Nanobody variants against the ATP-dependent Lon protease of Paracoccus

Target sequence: MTPEQYRQFQRGLDAIREAERGPTGDALASTPTLDLWRVLIDRRPYPMLVLWGEVSGHPKLGTDMITTSRLIALNRNAGWARSVSRWYKLGRPFAAFEADLASRMGQANAKPGSLVFHLPGFAAIDDAVALEQILADHIALMRRIGANHGID

Starting nanobody, numbered sequentially along the chain: EVQLVESGGGLVQAGGFLRLSCELRGSAVSLYGVAWFRQAPGKEREFVAGMITTILQAEFVKGRFTISRDNAKSTVYLQMSSLKPEDTAIYFCARGPRRSVNFLLEAMAYWGRGTQVTVSS

In silico complex, binder last:
């Protein structure tokens, strides 16, 4: 493991530990908001989960459409997510925006799948059970690698 | 001043094809979401397709219409194929918020005048 790989791995473990504790109120106060958000799988080079959406209040980006670093945790009820890099407050989910946009297309039913979404290299994942399993599998892998290298 | 100029509409037989163009003057196409809407007589204006990097497209035109852009020409295209009489409408291009996929009608800041597409049986 190179020094840079080690630092990236350690950041991942730190993010996992922070996500398990949840954000403090102070952490969320300075946190960007991600609106119109959706979970995507980045299929290249290896499958990983990211959030996609419109960020606002980002210290470097301001307002823009982004994909996050690897998604560590998502808490819809409490309205936050954690990527490796930072916390995000959650705005409107993409499904709600999709339903609103679809209702203006003369469709009888405003439902998921009324729009075709395309972003090269990514696919949407809306299945909450699959999402939870993928997140849990990644956390387990990170902890196993850490144990093998004497990192915890 | 920002202006959007549509072209490429006309009369075509069912099963035919057309390519609509939307030239953005006074605005770089790469910085903004640009969308196509259509309005048939007596109907509300409805979203067809929009893009920035991400493409969103109405399911009812899936496999038939393709949105694309040429940044050097500041132009967004709607390539239409397998046209049906139900596609007859005035087609409008519109520019939305900077770096956003918010293609709701009320989020569009600038509109073209529209170009008529008529599909005969």
């Amino acid at each position: 493991m190179t020094p840079e790989q080690y630092r990236q791995f350690q950041r991942g473990l730190d993010a996992i530990r922070e996500a398990e504790r949840g954000p403090t109120g102070d952490a969320l106060a300075s946190t960007p908001t991600l609106d119109l958000w959706r979970v995507l799988i980045d299929r290249r080079p290896y499958p990983m989960l990211v959030l996609w959406g419109e960020v606002s209040g980002h210290p470097k980006l301001g307002t823009d459409m982004i994909t996050t670093s690897r998604l560590i945790a998502l808490n819809r009820n409490a309205g936050w997510a954690r990527s490796v890099s930072r916390w995000y407050k959650l705005g409107r989910p993409f499904a709600a925006f999709e339903a609103d946009l679809a209702s203006r297309m003369g469709q009888a039913n405003a439902k998921p799948g009324s729009l075709v979404f395309h972003l090269p290299g990514f696919a949407a994942i809306d299945d909450a059970v699959a999402l939870e399993q993928i997140l849990a599998d990644h956390i387990a892998l990170m902890r196993r690698i850490g144990a093998n290298h004497g990192i915890d | 001043e920002v202006q959007l100029v549509e072209s490429g509409g006309g009369l075509v037989q069912a099963g035919g094809f057309l390519r609509l163009s939307c030239e953005l003057r006074g605005s770089a196409v790469s910085l903004y979401g640009v969308a196509w809407f259509r309005q048939a007589p007596g109907k509300e204006r409805e979203f067809v397709a929009g893009m920035i990097t991400t493409i969103l497209q109405a399911e009812f035109v899936k496999g038939r219409f393709t949105i694309s852009r040429d940044n050097a020409k500041s132009t967004v295209y709607l390539q239409m194929s397998s046209l049906k009489p139900e596609d007859t409408a005035i087609y409008f291009c519109a520019r939305g918020p900077r770096r956003s996929v918010n293609f709701l009608l009320e989020a569009m800041a600038y509109w073209g005048r529209g170009t008529q597409v008529t599909v005969s049986s």

Nothing here is measured at the bench: every structure and every effect on binding is a computed prediction.

Variant 1. T54V changes a CDR2 threonine of the binder that rests against the target's W52 and F117. All told, the variant is predicted to bind more strongly, and it becomes the best design so far. V54 keeps both contacts and adds target L119, while binder V101 gains a backbone hydrogen bond to target E54. Valine has a methyl where threonine has a hydroxyl, which probably suits these nonpolar neighbours better.

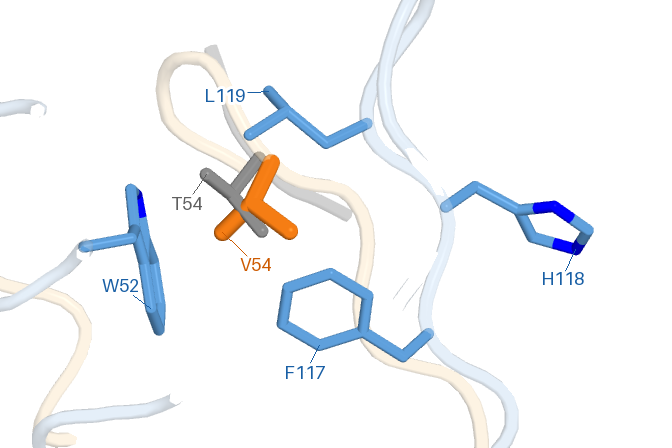
T54V beside target W52, F117, H118 and L119, with the old side chain in gray, the new one in orange and the target's residues in blue. Only one of the repeated predictions is pictured each time, with dashes for its possible hydrogen bonds; the description keeps to bonds found in a majority of the models.

Variant 2. Q57Y replaces a CDR2 glutamine whose backbone hydrogen-bonds to that of target V116. Predicted binding holds steady, and the swap is not kept. Y57 retains the bond and leans on V116. Binder V101 picks up target L36, but binder I55 stops packing against target H118, so gains and losses may cancel.

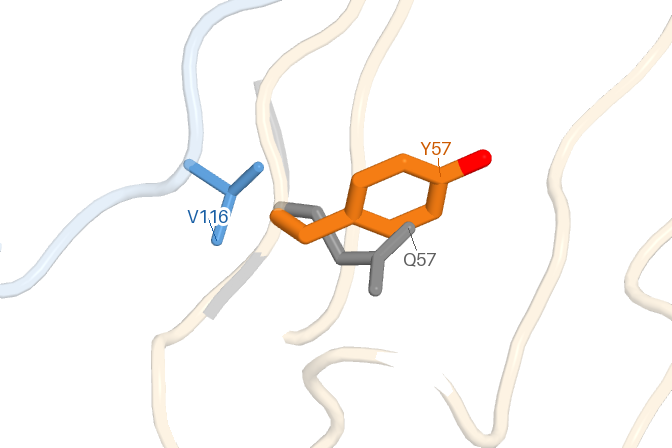
Q57Y next to target V116.

Variant 3. L56I/R99S/V101S alters three binder contacts. L56 in CDR2 touches target F94 and F117. In CDR3, R99 forms a salt bridge with target D64, and V101 lies against target W52 and M65. The modelled interface is likely far worse than that of the best design so far, and the variant is dropped. No reliable placement emerges. The serines remove a charge and a nonpolar contact, a plausible cost, but no one swap can be blamed.

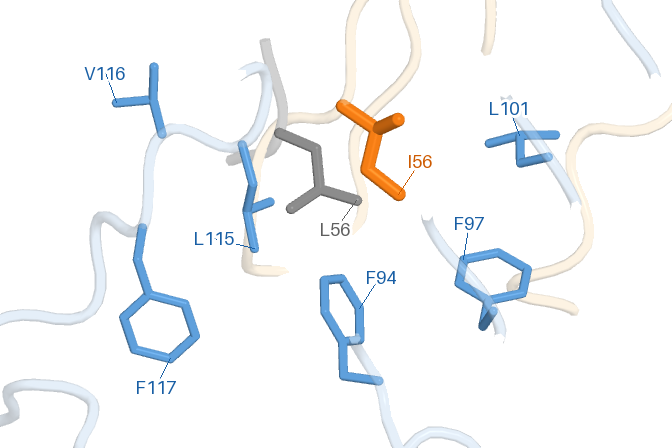
L56I among target F94, F97, L101 and F117.

Variant 4. E106W replaces the CDR3 glutamate that pairs with target R104. With this swap, predicted binding stays put, and the glutamate remains. W106 finds no lasting partner, while binder L56 gains a contact with target F97. Either the salt bridge contributes little or the new packing makes up for it.

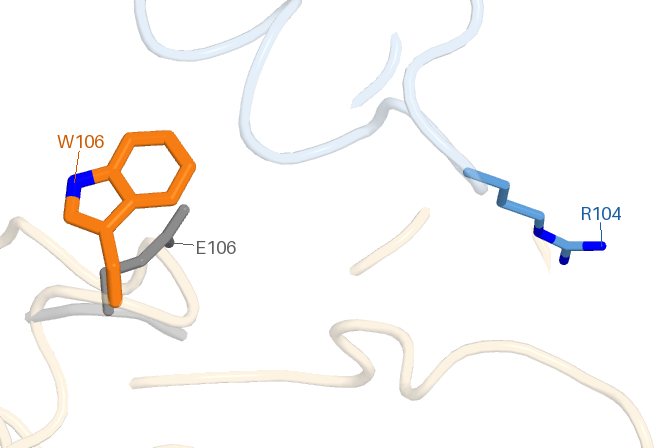
E106W near target R104.

Variant 5. T53M/I55T/R99L changes two CDR2 residues and one in CDR3. Binder T53 grazes target L119 and P120, I55 packs against target H118 and shares a backbone hydrogen bond with it, and R99 pairs with target D64. Overall, the variant is expected to bind far more weakly and is set aside. The prediction gives no trustworthy arrangement of the complex. As in variant 3, the R99 charge is gone, but the accompanying swaps leave its role unproven.

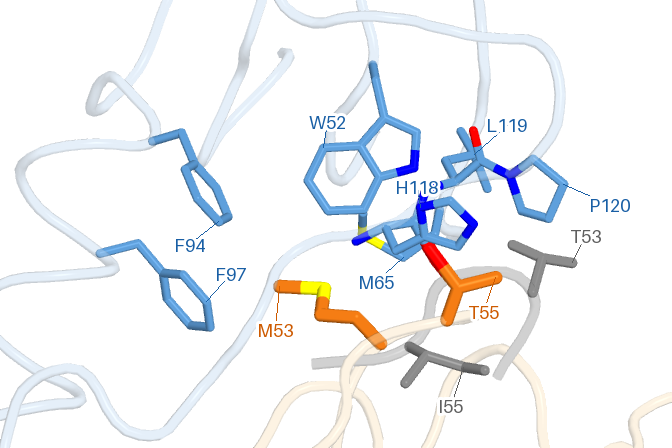
I55T and T53M with target W52, M65, H118, L119 and P120.

Variant 6. Q57Y/F103Y/L104A combines the tyrosine beside target V116 with two CDR3 swaps. Binder F103 only brushes target F97 and L101, whereas L104 lies along the target helix at F97, D100, L101 and R104. The computed verdict is little change, and nothing carries forward. A104 reaches only R104, Y103 meets target M105, and Y57 keeps its backbone bond. Binder F47 and L105 gain backbone hydrogen bonds to the target's R104 to Q107 stretch. These may offset the lost contacts, which include binder F47 with target L101 and binder L56 with target F94.

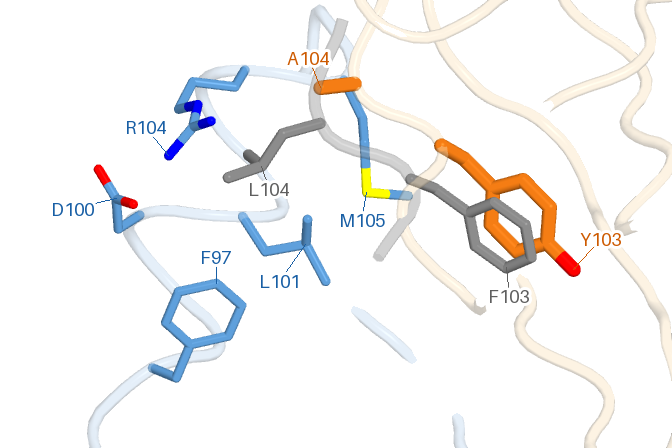
L104A and F103Y beside target F97, D100, L101, R104 and M105.

Variant 7. L31K/Q57M/V101I touches all three CDRs. Binder L31 has no regular partner, Q57 bonds to the backbone of target V116, and V101 contacts target W52 and M65, with a backbone hydrogen bond to target E54. The predicted interface is likely better, and this becomes the best design so far. I101 gives up the E54 bond but reaches target L36, F94 and F97 as well as W52 and M65. M57 adds packing on V116, K31 makes no stable contact, and binder L104 loses F97. Fuller occupation of the hydrophobic pocket by isoleucine is an attractive explanation, though the swaps are not tested separately.

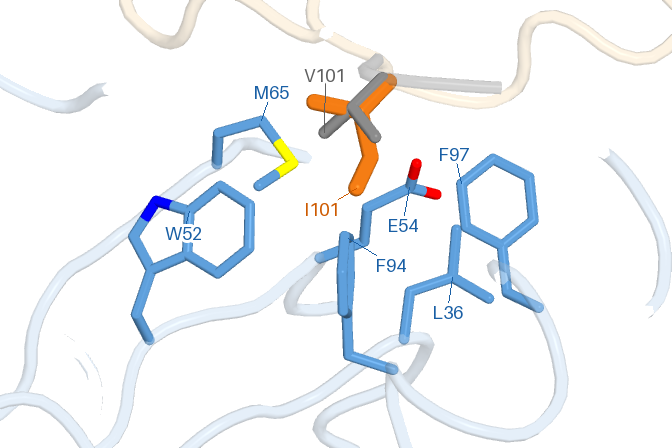
V101I among target L36, W52, E54, M65, F94 and F97.

Variant 8. M57V/S100Y replaces the binder methionine lying on target V116 and a CDR3 serine that hydrogen-bonds to target E54. Make these swaps and predicted binding goes down sharply, so both are discarded. V57 keeps the backbone bond but loses the packing, and Y100 rests on target L36 and E54 without the serine's hydrogen bond. The shorter side chain at 57, the bulky ring at 100, or both could be responsible.

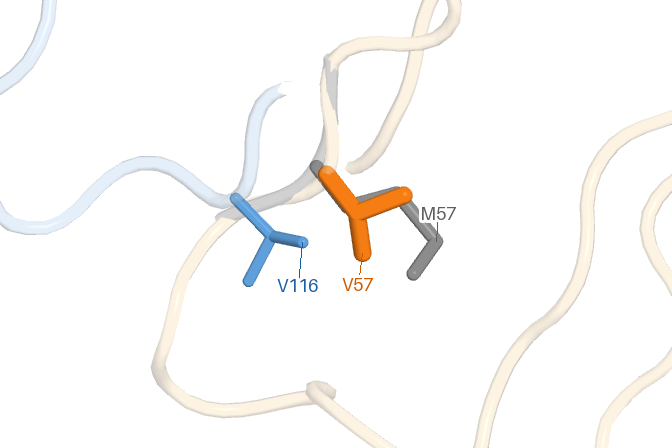
M57V next to target V116.

Variant 9. S100I/I101V/F103L reworks CDR3, where S100 bonds to target E54, I101 fills the pocket around target W52 and F94, and F103 skims target F97 and L101. Taken together, the swaps are predicted to weaken binding greatly and are not kept. The binder shifts: I100 takes over all five pocket contacts, V101 loses its hold, and L103 touches target L101. Despite new contacts from binder T53 and R98, binder E46, F47 and M57 lose their packing on target M105, L101 and V116, respectively. Filling the pocket from the neighbouring position seems to pull the rest of the interface out of alignment.

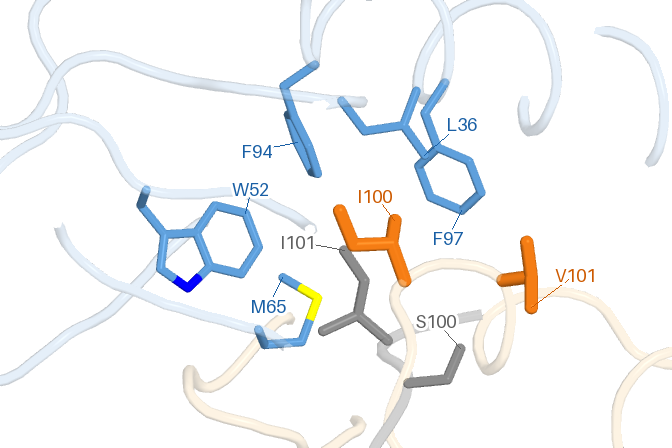
S100I and I101V, with the old binder laid onto the new pose, among target L36, W52, M65, F94 and F97.

Variant 10. L56I, now alone, changes the CDR2 leucine that touches target F94 and F117. Binding is computed to worsen, and leucine stays. I56 holds F94 but trades F117 for target L115. The two side chains are isomers, so the likely issue is shape: isoleucine branches closer to the backbone and may fit these rings less well.

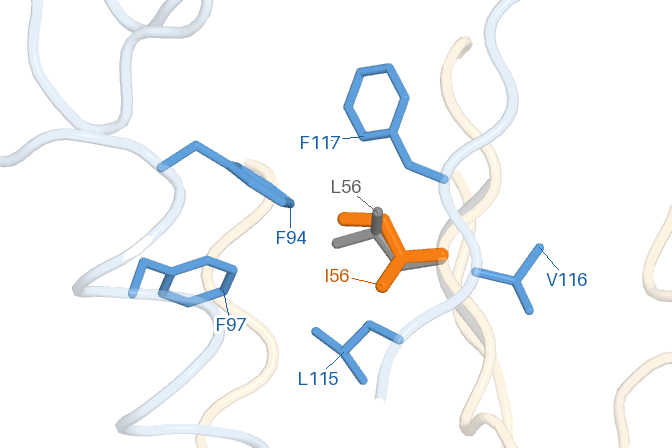
L56I among target F94, F97, L115, V116 and F117.

Variant 11. M57P/N102V/E106K changes the binder's contact with target V116, a CDR3 asparagine that barely reaches target F97, and the glutamate paired with target R104. The modelled interface is likely far poorer than that of the best design so far, and the variant is dropped. No dependable pose is found. Proline lacks the backbone NH used in strand pairing, and lysine puts a positive charge near an arginine. Either could hurt, but neither is isolated.

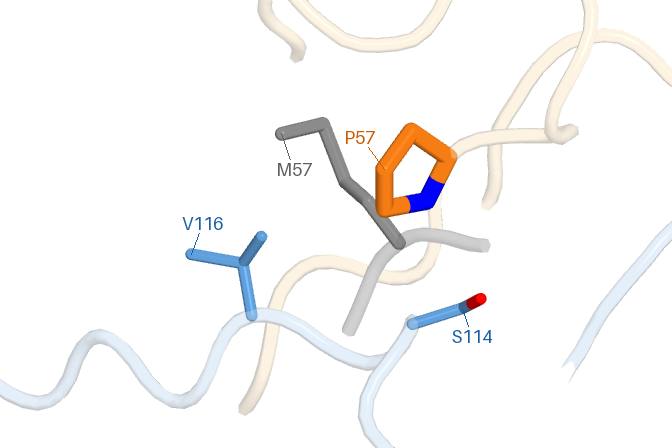
M57P beside target S114 and V116.

Variant 12. T53D/I55V alters two CDR2 residues. T53 now rests on target L119, and I55 both packs against target H118 and bonds to its backbone. With these swaps, predicted binding goes up, giving a new best design so far. D53 still touches L119, V55 keeps only the backbone bond, and binder S100 loses its hydrogen bond to target E54. The contacts do not explain the gain.

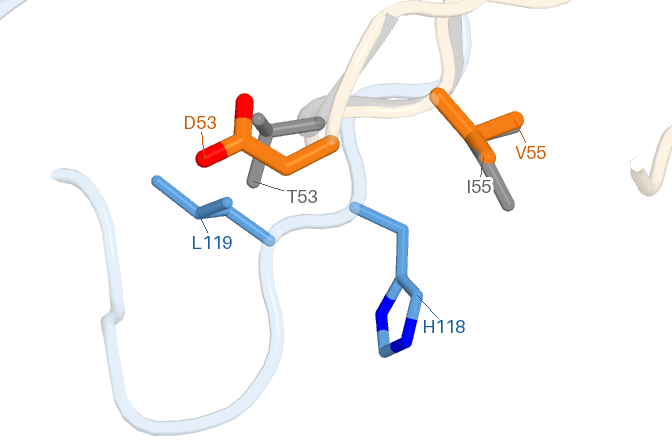
I55V and T53D beside target H118 and L119.

Variant 13. L56I/L105P revisits the binder leucine on target F94 and F117 and changes a CDR3 leucine with no persistent contact. On balance, the variant is expected to bind more weakly and is not adopted. I56 touches target F94, L115 and F117, and P105 meets target R104. The decline echoes variant 10 even though F117 is retained, suggesting that the quality of fit at 56 matters more than simply reaching that ring. The proline may also contribute.

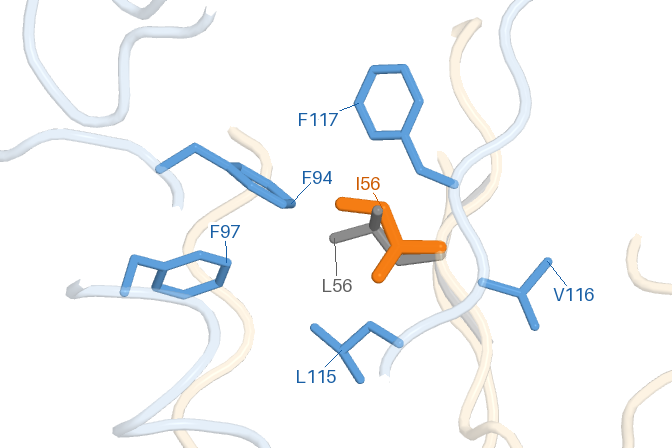
L56I with target F94, F97, L115, V116 and F117.

Variant 14. L104F/M108A changes CDR3 residues L104, which lies on target D100, L101 and R104, and M108, which has no steady partner. The predicted verdict is weaker binding, so neither swap is kept. F104 touches only target F97, and A108 remains out of contact. Binder L56, R99 and S100 gain contacts, but F47 leaves target M105, I101 leaves target W52, and R99 loses a hydrogen bond to the backbone of target M65. Since a variant with alanine at 104 held level, the ring's bulk may be unsettling its neighbours, though M108A could also matter.

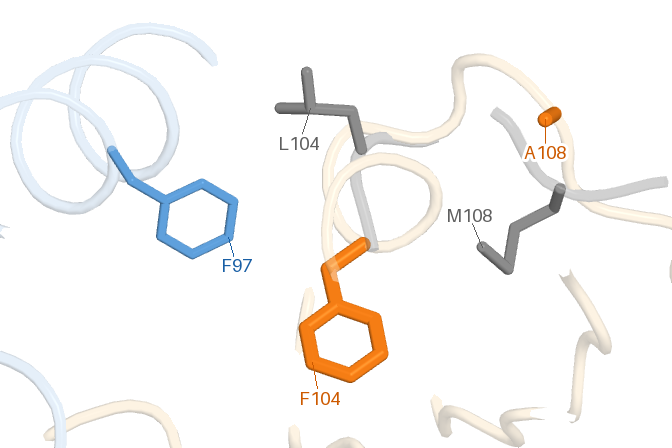
L104F and M108A, with the old binder laid onto the new pose, and target F97.

Variant 15. A28P/I52V replaces a CDR1 alanine with no regular target contact and a CDR2 isoleucine that rests on target M65. The computed interface is likely about equal to that of the best design so far, which stays unchanged. P28 makes no lasting contact, V52 only grazes M65, and binder S100 regains its bond to target E54. The packing at 52 appears to be minor or easily compensated.

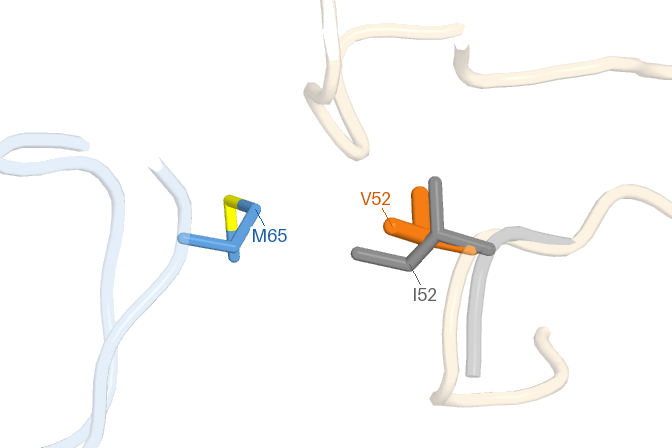
I52V next to target M65.

Variant 16. D53F/N102I changes the binder aspartate on target L119 and the asparagine that skims target L36, R92 and F97. Predicted binding falls steeply with these swaps, and they are discarded. No convincing pose remains to inspect. Variants 5 and 11 also put a hydrophobic residue at 53 or 102 and lost their poses. Both sites may therefore prefer small polar side chains, although other swaps are always present.

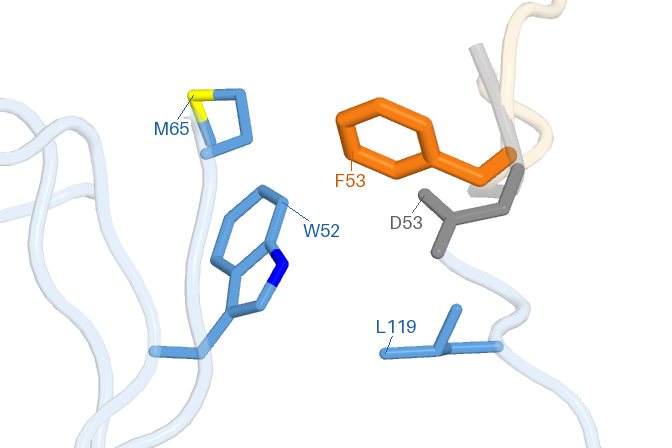
D53F near target W52, M65 and L119.

Variant 17. V54T restores the original threonine where the binder's valine touches target W52, F117 and L119. All told, the variant is predicted to bind far more weakly, and valine stays. T54 loses L119, binder I52 loses target M65, and binder R99 loses its bond to the M65 backbone. New packing of R99 on target D64 and a bond from binder S100 to target E54 do not compensate. Together with variant 1, this supports a preference for a fully nonpolar side chain here.

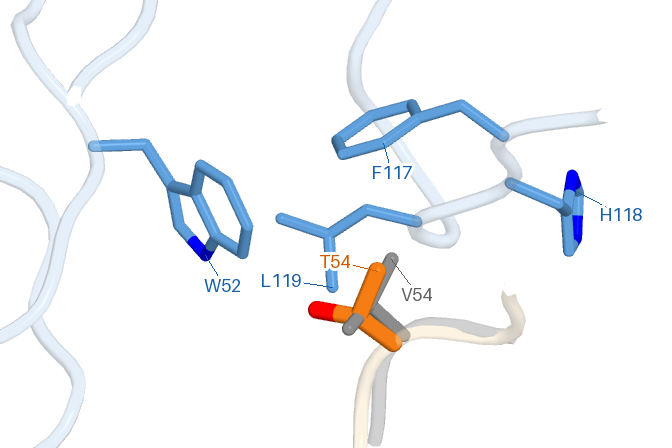
V54T beside target W52, F117, H118 and L119.

The best design overall is variant 12, which carries L31K/T53D/T54V/I55V/Q57M/V101I. It is predicted to bind far better than the starting nanobody, with a confidently modelled interface.

Final sequence: EVQLVESGGGLVQAGGFLRLSCELRGSAVSKYGVAWFRQAPGKEREFVAGMIDVVLMAEFVKGRFTISRDNAKSTVYLQMSSLKPEDTAIYFCARGPRRSINFLLEAMAYWGRGTQVTVSS

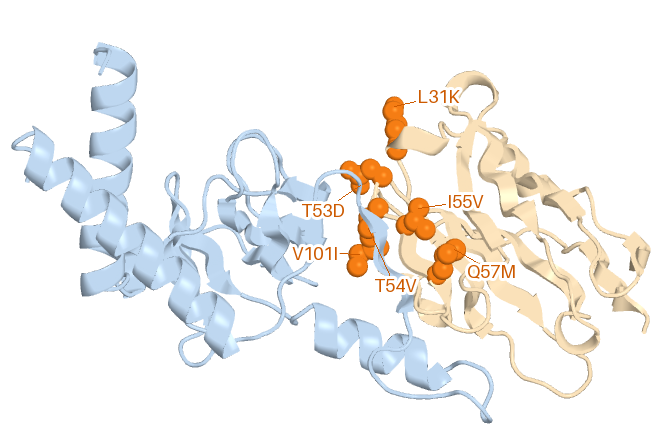
The whole final complex, with the target in pale blue, the binder in pale orange and the side chains that differ from the start as orange spheres.

For this target, the predictions favor a CDR2 that pairs with an exposed strand, with binder positions 55 and 57 bonding to the backbones of target H118 and V116. Between them, shape and polarity matter: valine is preferred to threonine at 54, against target W52, F117 and L119, and leucine to isoleucine at 56, against target F94 and F117. These two preferences are the best supported, because single swaps isolate them.

From combined swaps, the predictions also favor isoleucine at binder 101, in the pocket of target L36, W52, M65, F94 and F97, and methionine at 57. Binder F47, A58 and F60 cover target M105, and binder L104 lies along the adjoining helix. Binder R98, R99 and E106 form salt bridges with target E54, D64 and R104, respectively, though the last can be lost at little predicted cost.

The changes to avoid, with the caution that each is seen only alongside others, are proline or valine at binder 57, bulky residues at 100, serine at 101, phenylalanine at 104, hydrophobic replacements at 53 or 102, and loss of the arginine at 99.